# Designing a minibinder for tRNA-specific adenosine deaminase 2

Our target is tRNA-specific adenosine deaminase 2, from Ixodidae.

Target sequence: MITAPSDPTGRDMADDATVDDDNGMDACFQLAEEALAAGEVPVGCVMFYAGQVIARGRNRVNKTKNACRHAEMDCVDQVLDWCAERGLDTGEVFRGVSVFVTVEPCIMCAAALDSLRVSRVVFGCPNERFGGVGSVLDVLRGTGGRTVVVAGVRAERAVNLLKEFYMGENPNAPVPKSKANRVLQTQR

Starting binder: NIFDEVEKLSPGDKLDALIKIFSQLPYFDNKEEVFKEILRLAKKLDKYRKIVFKAFLLHFAFKAEGEEREYAKEALKELSDDNDDFSEELKLLN

The two are predicted to dock like this:
């Protein structure tokens, strides 16, 4: 269920275009908070098709011990299942998918989304170390406009979640071994 | 051998296994043999798992250096068709 949109300007919630983008990002942040609580880098991803959410993913790298279990890849798996359950053409569905994600997709996720020909990618804050949609590399630039990219949506909130994960919750812990183990190269 | 077991896995588990084995190439004494087996099995992946494996290889090439990077670049070349070879991106690597 999508919660009330965040609107720092005080605008009326009846603005449907703003509400739809805000609702997509709200769902992503809910998932990012779930990842944080599970000891994962706090990245959430939602995929829309034909006006509805068809995938909700979050980072699962630590749980699965698999570097490829980013939020976006979790969503890709869900879209594959969603298509199979309905007998839909996977390629046609992905070409109509809008991706919302709290952090700039890393090179792997950007390359996968580019190959799948997704329609739109909306993200929050940059992934300066490993970002594939402008920071380190821009994998989506060569699509001839087939993928629309919208950056910086609610970037401050995304940064604050990442800071919470990396800076730690227990600064007084004598040996915060678990915090050192949570700084992985699985999310950028 | 481990590749006989990998070949029996479900498509998703096979992909995960190939990614893990590829990431561990520096630790194998028989790196060239392992690399060739990874490629053999990766070529049998379905379209969508192959897309994900190639995406992983691109990411790995940008993170790694030296021999590891060269294995990733060679794997991308071997697994690519006409449209998804990431040749422009790979030109940015030394």
């Amino acid at each position: 269920m999508i919660t009330a949109p965040s609107d720092p300007t005080g605008r009326d919630m009846a603005d449907d275009a703003t509400v739809d983008d805000d609702n997509g990002m709200d769902a992503c942040f809910q998932l990012a908070e779930e990842a944080l609580a599970a000891g994962e880098v706090p990245v959430g991803c939602v995929m829309f098709y034909a006006g509805q959410v068809i995938a909700r993913g979050r980072n699962r790298v630590n749980k699965t011990k698999n570097a490829c279990r980013h939020a976006e890849m979790d969503c890709v798996d869900q879209v594959l299942d969603w298509c199979a359950e309905r007998g839909l053409d996977t390629g046609e569905v992905f070409r109509g998918v809008s991706v919302f994600v709290t952090v700039e997709p890393c090179i792997m996720c950007a390359a996968a989304l580019d190959s799948l020909r997704v329609s739109r990618v909306v993200f929050g804050c940059p992934n300066e170390r490993f970002g594939g949609v402008g920071s380190v590399l821009d994998v989506l630039r060569g699509t001839g406009g087939r993928t629309v990219v919208v950056a910086g949506v609610r970037a401050e909130r995304a940064v604050n979640l990442l800071k919470e994960f990396y800076m730690g919750e227990n600064p007084n812990a004598p040996v915060p071994k678990s915090k050192a183990n949570r700084v992985l190269q699985t999310q950028r | 051998n481990i590749f006989d077991e990998v070949e029996k896995l479900s498509p998703g588990d096979k992909l995960d296994a190939l990614i893990k084995i590829f990431s561990q190439l520096p630790y194998f004494d028989n790196k060239e043999e392992v690399f060739k087996e990874i490629l053999r099995l990766a070529k049998k992946l379905d379209k969508y798992r192959k897309i994900v494996f190639k995406a992983f290889l691109l990411h790995f090439a940008f993170k790694a250096e030296g021999e590891e990077r060269e294995y990733a670049k060679e794997a991308l070349k071997e697994l690519s068709d006409d449209n998804d070879d990431f040749s422009e991106e790979l030109k940015l690597l030394n």

Every structure and binding outcome we discuss is a computational prediction, not a measurement.

## 1. F60R and K63Q

We begin with two swaps in the binder's helix 4, F60R and K63Q, and the predicted effect is strongly negative. Position 60 makes no consistent target contact either way. K63 rests against target Q185, whereas Q63 only grazes target F130. The binder shifts, and its H59 loses contact with target C106 and I107, along with a hydrogen bond to the M108 backbone. We cannot tell which swap is responsible, and we keep neither.

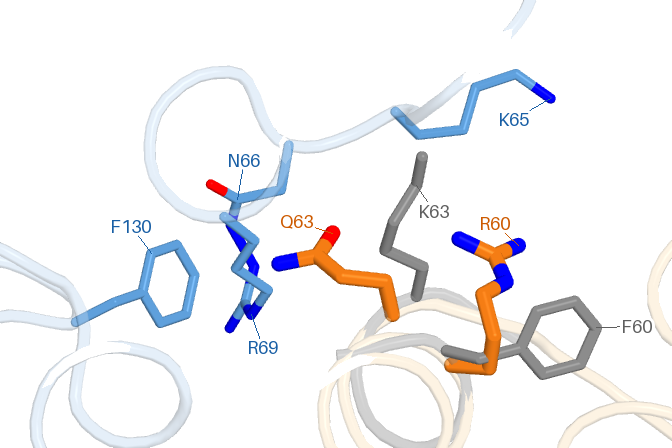
K63Q and F60R near target K65, N66, R69 and F130, with the old binder overlaid on the new pose, old side chains gray, new ones orange and target residues blue. Each close-up shows one of several predicted models, with close polar atoms joined by dashes; some don't hold up in repeat predictions, and the text doesn't count them.

## 2. E89Y

Now take E89Y, in helix 6. Its predicted effect is positive. The glutamate touches only target L137; the tyrosine reaches target A111, D114, V139 and T143, and hydrogen-bonds to D114 and the S115 backbone. A ring tipped with a hydroxyl plausibly suits this partly greasy, partly polar patch.

The binder also moves: among other changes, its D85 gains a hydrogen bond to target S115, while its H59 loses the one to target M108. This mutant becomes the parent sequence, the design we build on.

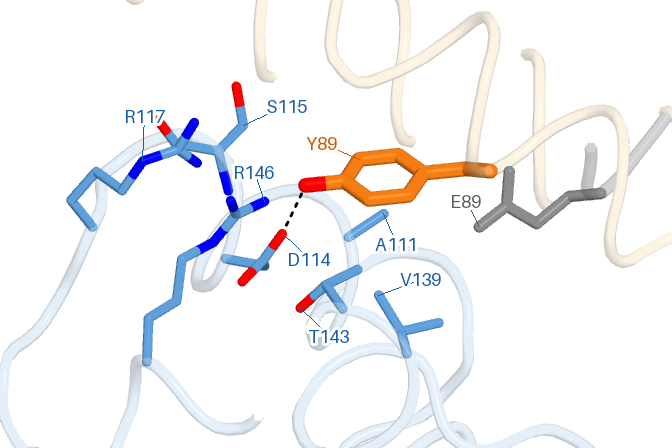
E89Y among target A111, D114, S115, V139 and T143, with the old binder overlaid on the new pose.

## 3. A55Q and D85E

Pairing A55Q in helix 4 with D85E in helix 6 gives a large negative predicted effect. A55 sits against target M108 and A112; glutamine also reaches target M73 and C109, and the binder shifts. Meanwhile, E85 lacks the aspartate's hydrogen bond to target S115 and its salt bridges with target R117 and R146. Crowding, lost polar bonds or both could explain the result.

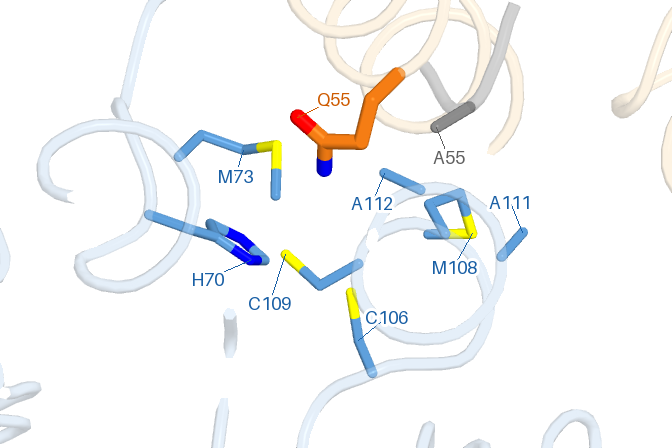
A55Q beside target M73, M108, C109 and A112.

## 4. K20N and F60R

For K20N, in helix 2, combined with F60R, the predicted effect is negative. The lysine leans on target N66, which asparagine hardly reaches, and position 60 again has no lasting partner. Elsewhere, binder H59 leaves target F130, and binder D85 loses its salt bridge with target R146. Notice that F60R appears in two setbacks, though never alone.

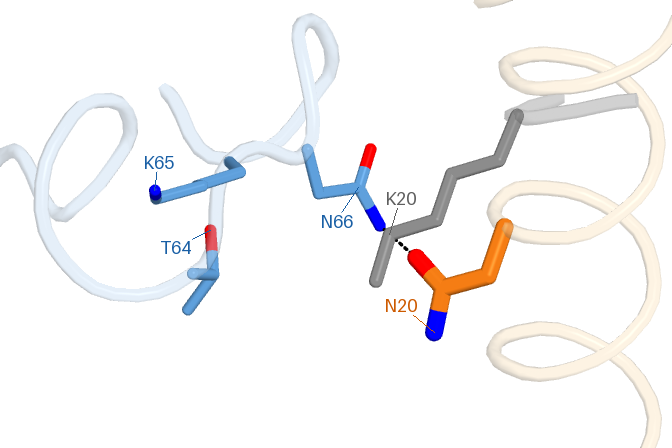
K20N next to target T64, K65 and N66.

## 5. V52L and H59Q

Next we make V52L and H59Q, both in helix 4, and get a positive predicted effect. Leucine keeps valine's contact with target M73 and extends to V76. Glutamine gives up histidine's contact with target F130, but lies along target C106, I107 and M108 and hydrogen-bonds to the backbone of the latter two. Both the extra hydrophobic contact and the amide's bonds may help. We carry both swaps into the parent sequence, alongside E89Y.

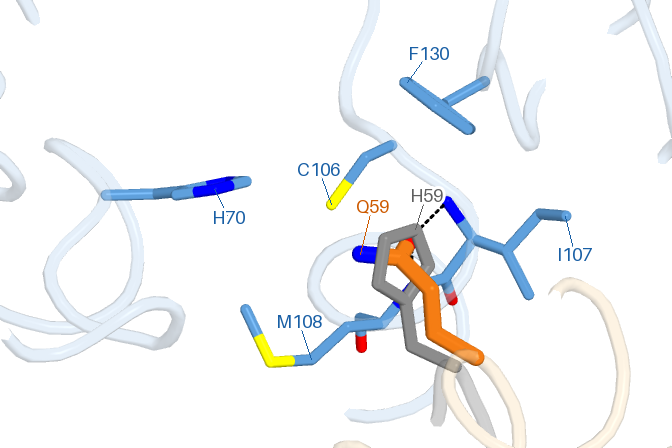
H59Q with target C106, I107, M108 and F130.

## 6. K63Q and Y89L

With K63Q and Y89L, the predicted effect is sharply negative. Position 63 trades its current partner, target F130, for a hydrogen bond to target Q187. Leucine at 89 retains only target V139, losing both of tyrosine's hydrogen bonds, and binder D85 loses its bond to target S115. Dismantling that network is a plausible cause, but K63Q may contribute.

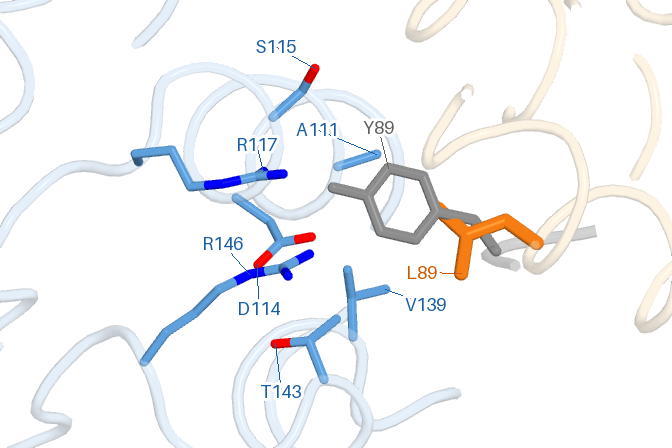
Y89L facing target D114, S115, V139 and T143.

## 7. K63E

Suppose we reverse a charge with K63E. The predicted effect is roughly neutral. Glutamate lies against target F130 as lysine does, though binder Q59 loses touch with target C106. The contact at 63 seems to depend little on charge. The parent sequence stands.

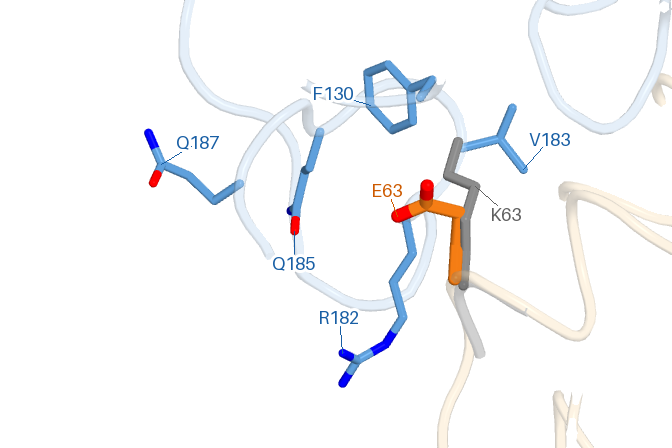
K63E near target F130, R182, Q185 and Q187.

## 8. A55Y

A55Y, on its own, has a strongly negative predicted effect. This mutant yields no reliable model of the complex, so we have no new contacts to read. Alanine's methyl group nestles against target M108 and A112, and we can infer that there is too little room for an aromatic ring. We keep alanine.

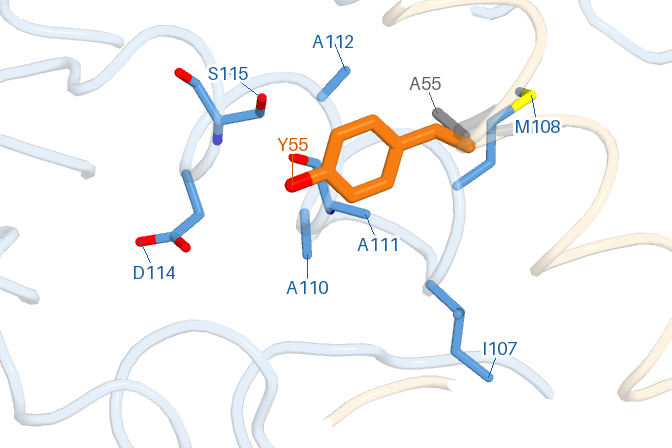
A55Y overlaid on the parent's pose, near target M108, A111 and A112.

## 9. K63M and L90M

Here come two methionines, K63M and L90M, and predicted binding is about unchanged. M63 preserves the contact with target F130, suggesting that an uncharged chain can serve there. Position 90, in helix 6, has no regular target partner before or after. Binder F62 picks up target L137 without evident benefit, and neither swap is kept.

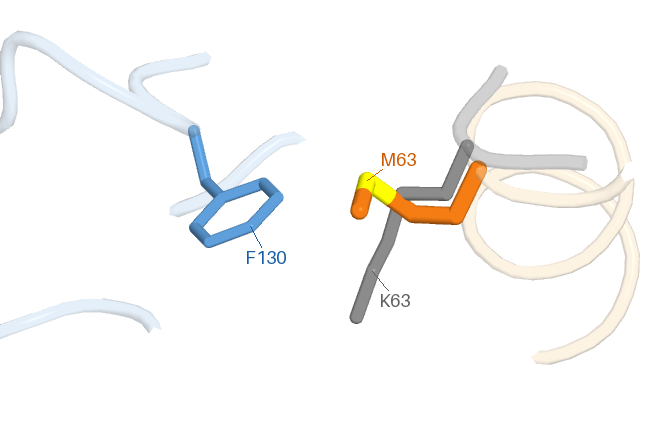
K63M beside target F130.

## 10. Q59R

When we try Q59R, the predicted effect is negative. Arginine touches only target M108, giving up C106, I107 and both backbone hydrogen bonds. Because this swap comes alone, it tells us that position 59 matters. The longer, charged side chain probably cannot meet this target loop as glutamine's amide does.

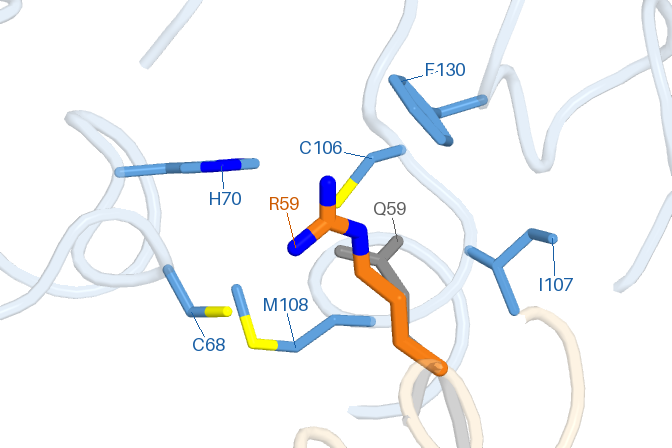
Q59R with target H70, C106, I107 and M108.

## 11. K20S

Back in helix 2, K20S is essentially neutral in its predicted effect. Serine drops lysine's contact with target N66 and finds no stable replacement, so that contact appears dispensable. With nothing gained, lysine stays.

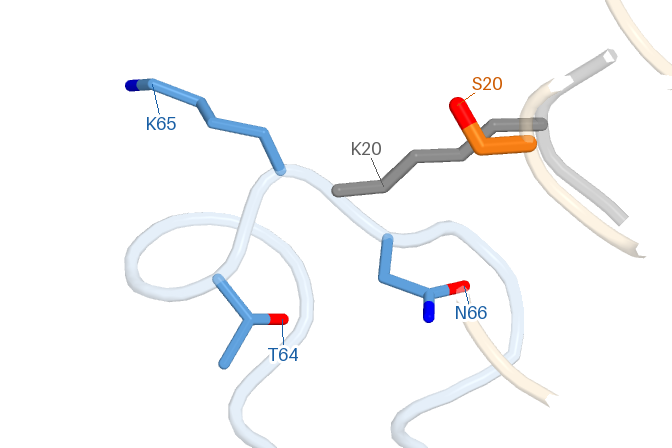
K20S near target T64, K65 and N66.

## 12. K20T

At the same position, K20T leaves predicted binding much as it is. Threonine also lets go of target N66, and we do not adopt it. That tolerance makes F60R the likelier culprit in mutant 4, although asparagine at 20 is untested alone.

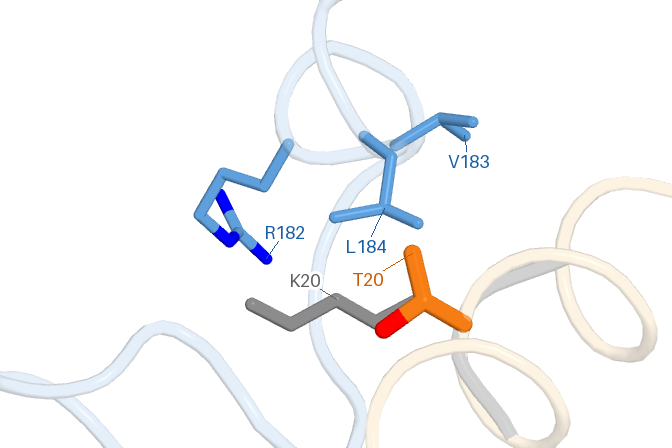
K20T with target R182, V183 and L184, the old binder overlaid on the new pose.

## 13. R49W

Turning to R49W in helix 4, we see little predicted change. Arginine rests on target L80, and tryptophan covers both L80 and D77. Binder K20 adds a hydrogen bond to the backbone of target T64, and binder Y48 settles against target G91. The contacts do not explain why these additions bring no advantage. We retain arginine.

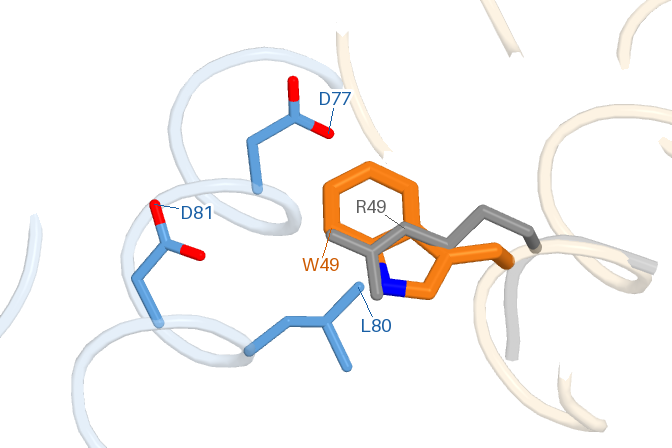
R49W alongside target D77, L80 and D81.

## 14. Q59S and D85E

Together, Q59S and D85E have a negative predicted effect. Serine touches only target M108 and is probably too short to make glutamine's backbone bonds. E85 keeps the hydrogen bond to target S115 but loses the salt bridges with target R117 and R146, despite carrying aspartate's charge. Binder Y89 also loses its bond to the target S115 backbone. Either swap could be costly.

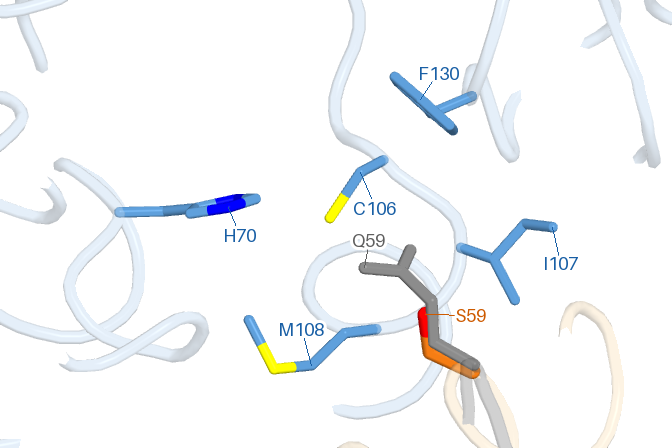
Q59S beside target C106, I107 and M108.

## 15. A55I and D85Y

For A55I with D85Y, the predicted effect is negative and large. The binder cannot be placed with confidence, so we reason from the parent sequence. Isoleucine may crowd target M108 and A112, while uncharged tyrosine cannot form salt bridges with target R117 and R146. We cannot separate the two effects.

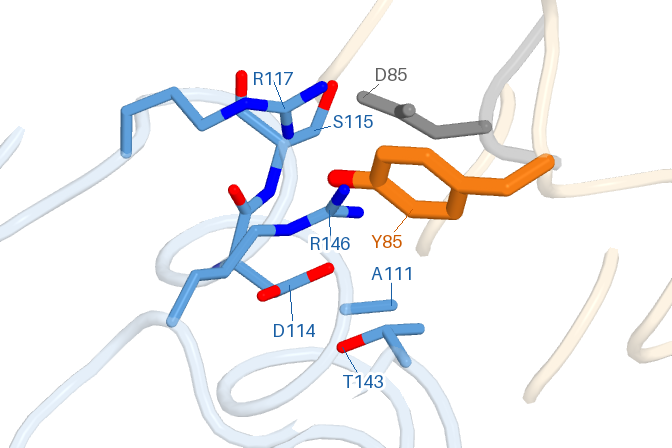
D85Y overlaid on the parent's pose, near target S115, R117 and R146.

## What this target wants

Our best design carries V52L, H59Q and E89Y, and is predicted to bind better than the start, with a confidently modelled interface.

Final binder: NIFDEVEKLSPGDKLDALIKIFSQLPYFDNKEEVFKEILRLAKKLDKYRKILFKAFLLQFAFKAEGEEREYAKEALKELSDDNDDFSEYLKLLN

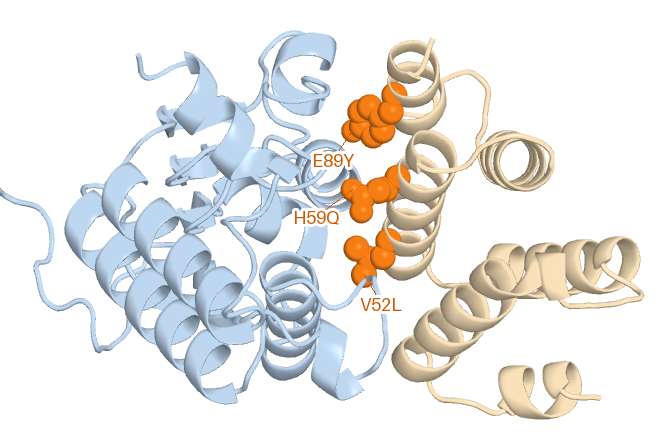
The whole final complex, with the target pale blue, the binder pale orange and the side chains changed by V52L, H59Q and E89Y as orange spheres.

So what do the predictions favor? The clearest preferences are tyrosine at binder position 89, combining packing with hydrogen bonds to target D114 and S115; glutamine at 59, bonding to the backbone of target I107 and M108; and a small residue, alanine, at 55. Leucine at 52, against target M73 and V76, and aspartate at 85, facing target R117 and R146, also look favorable, though that evidence comes from paired swaps.

Around these, binder Y48, L58, F62 and F86 supply hydrophobic contact, and binder D16 forms a salt bridge with target R69, but no swap tests them. Binder positions 20, 49 and 63 tolerate some variety without predicted gain.

The predictions argue against bulk at 55 and against side chains at 59 that give up the backbone bonds. More tentatively, they discourage leucine at 89, larger residues at 85, arginine at 60 and glutamine at 63, each seen only alongside another swap.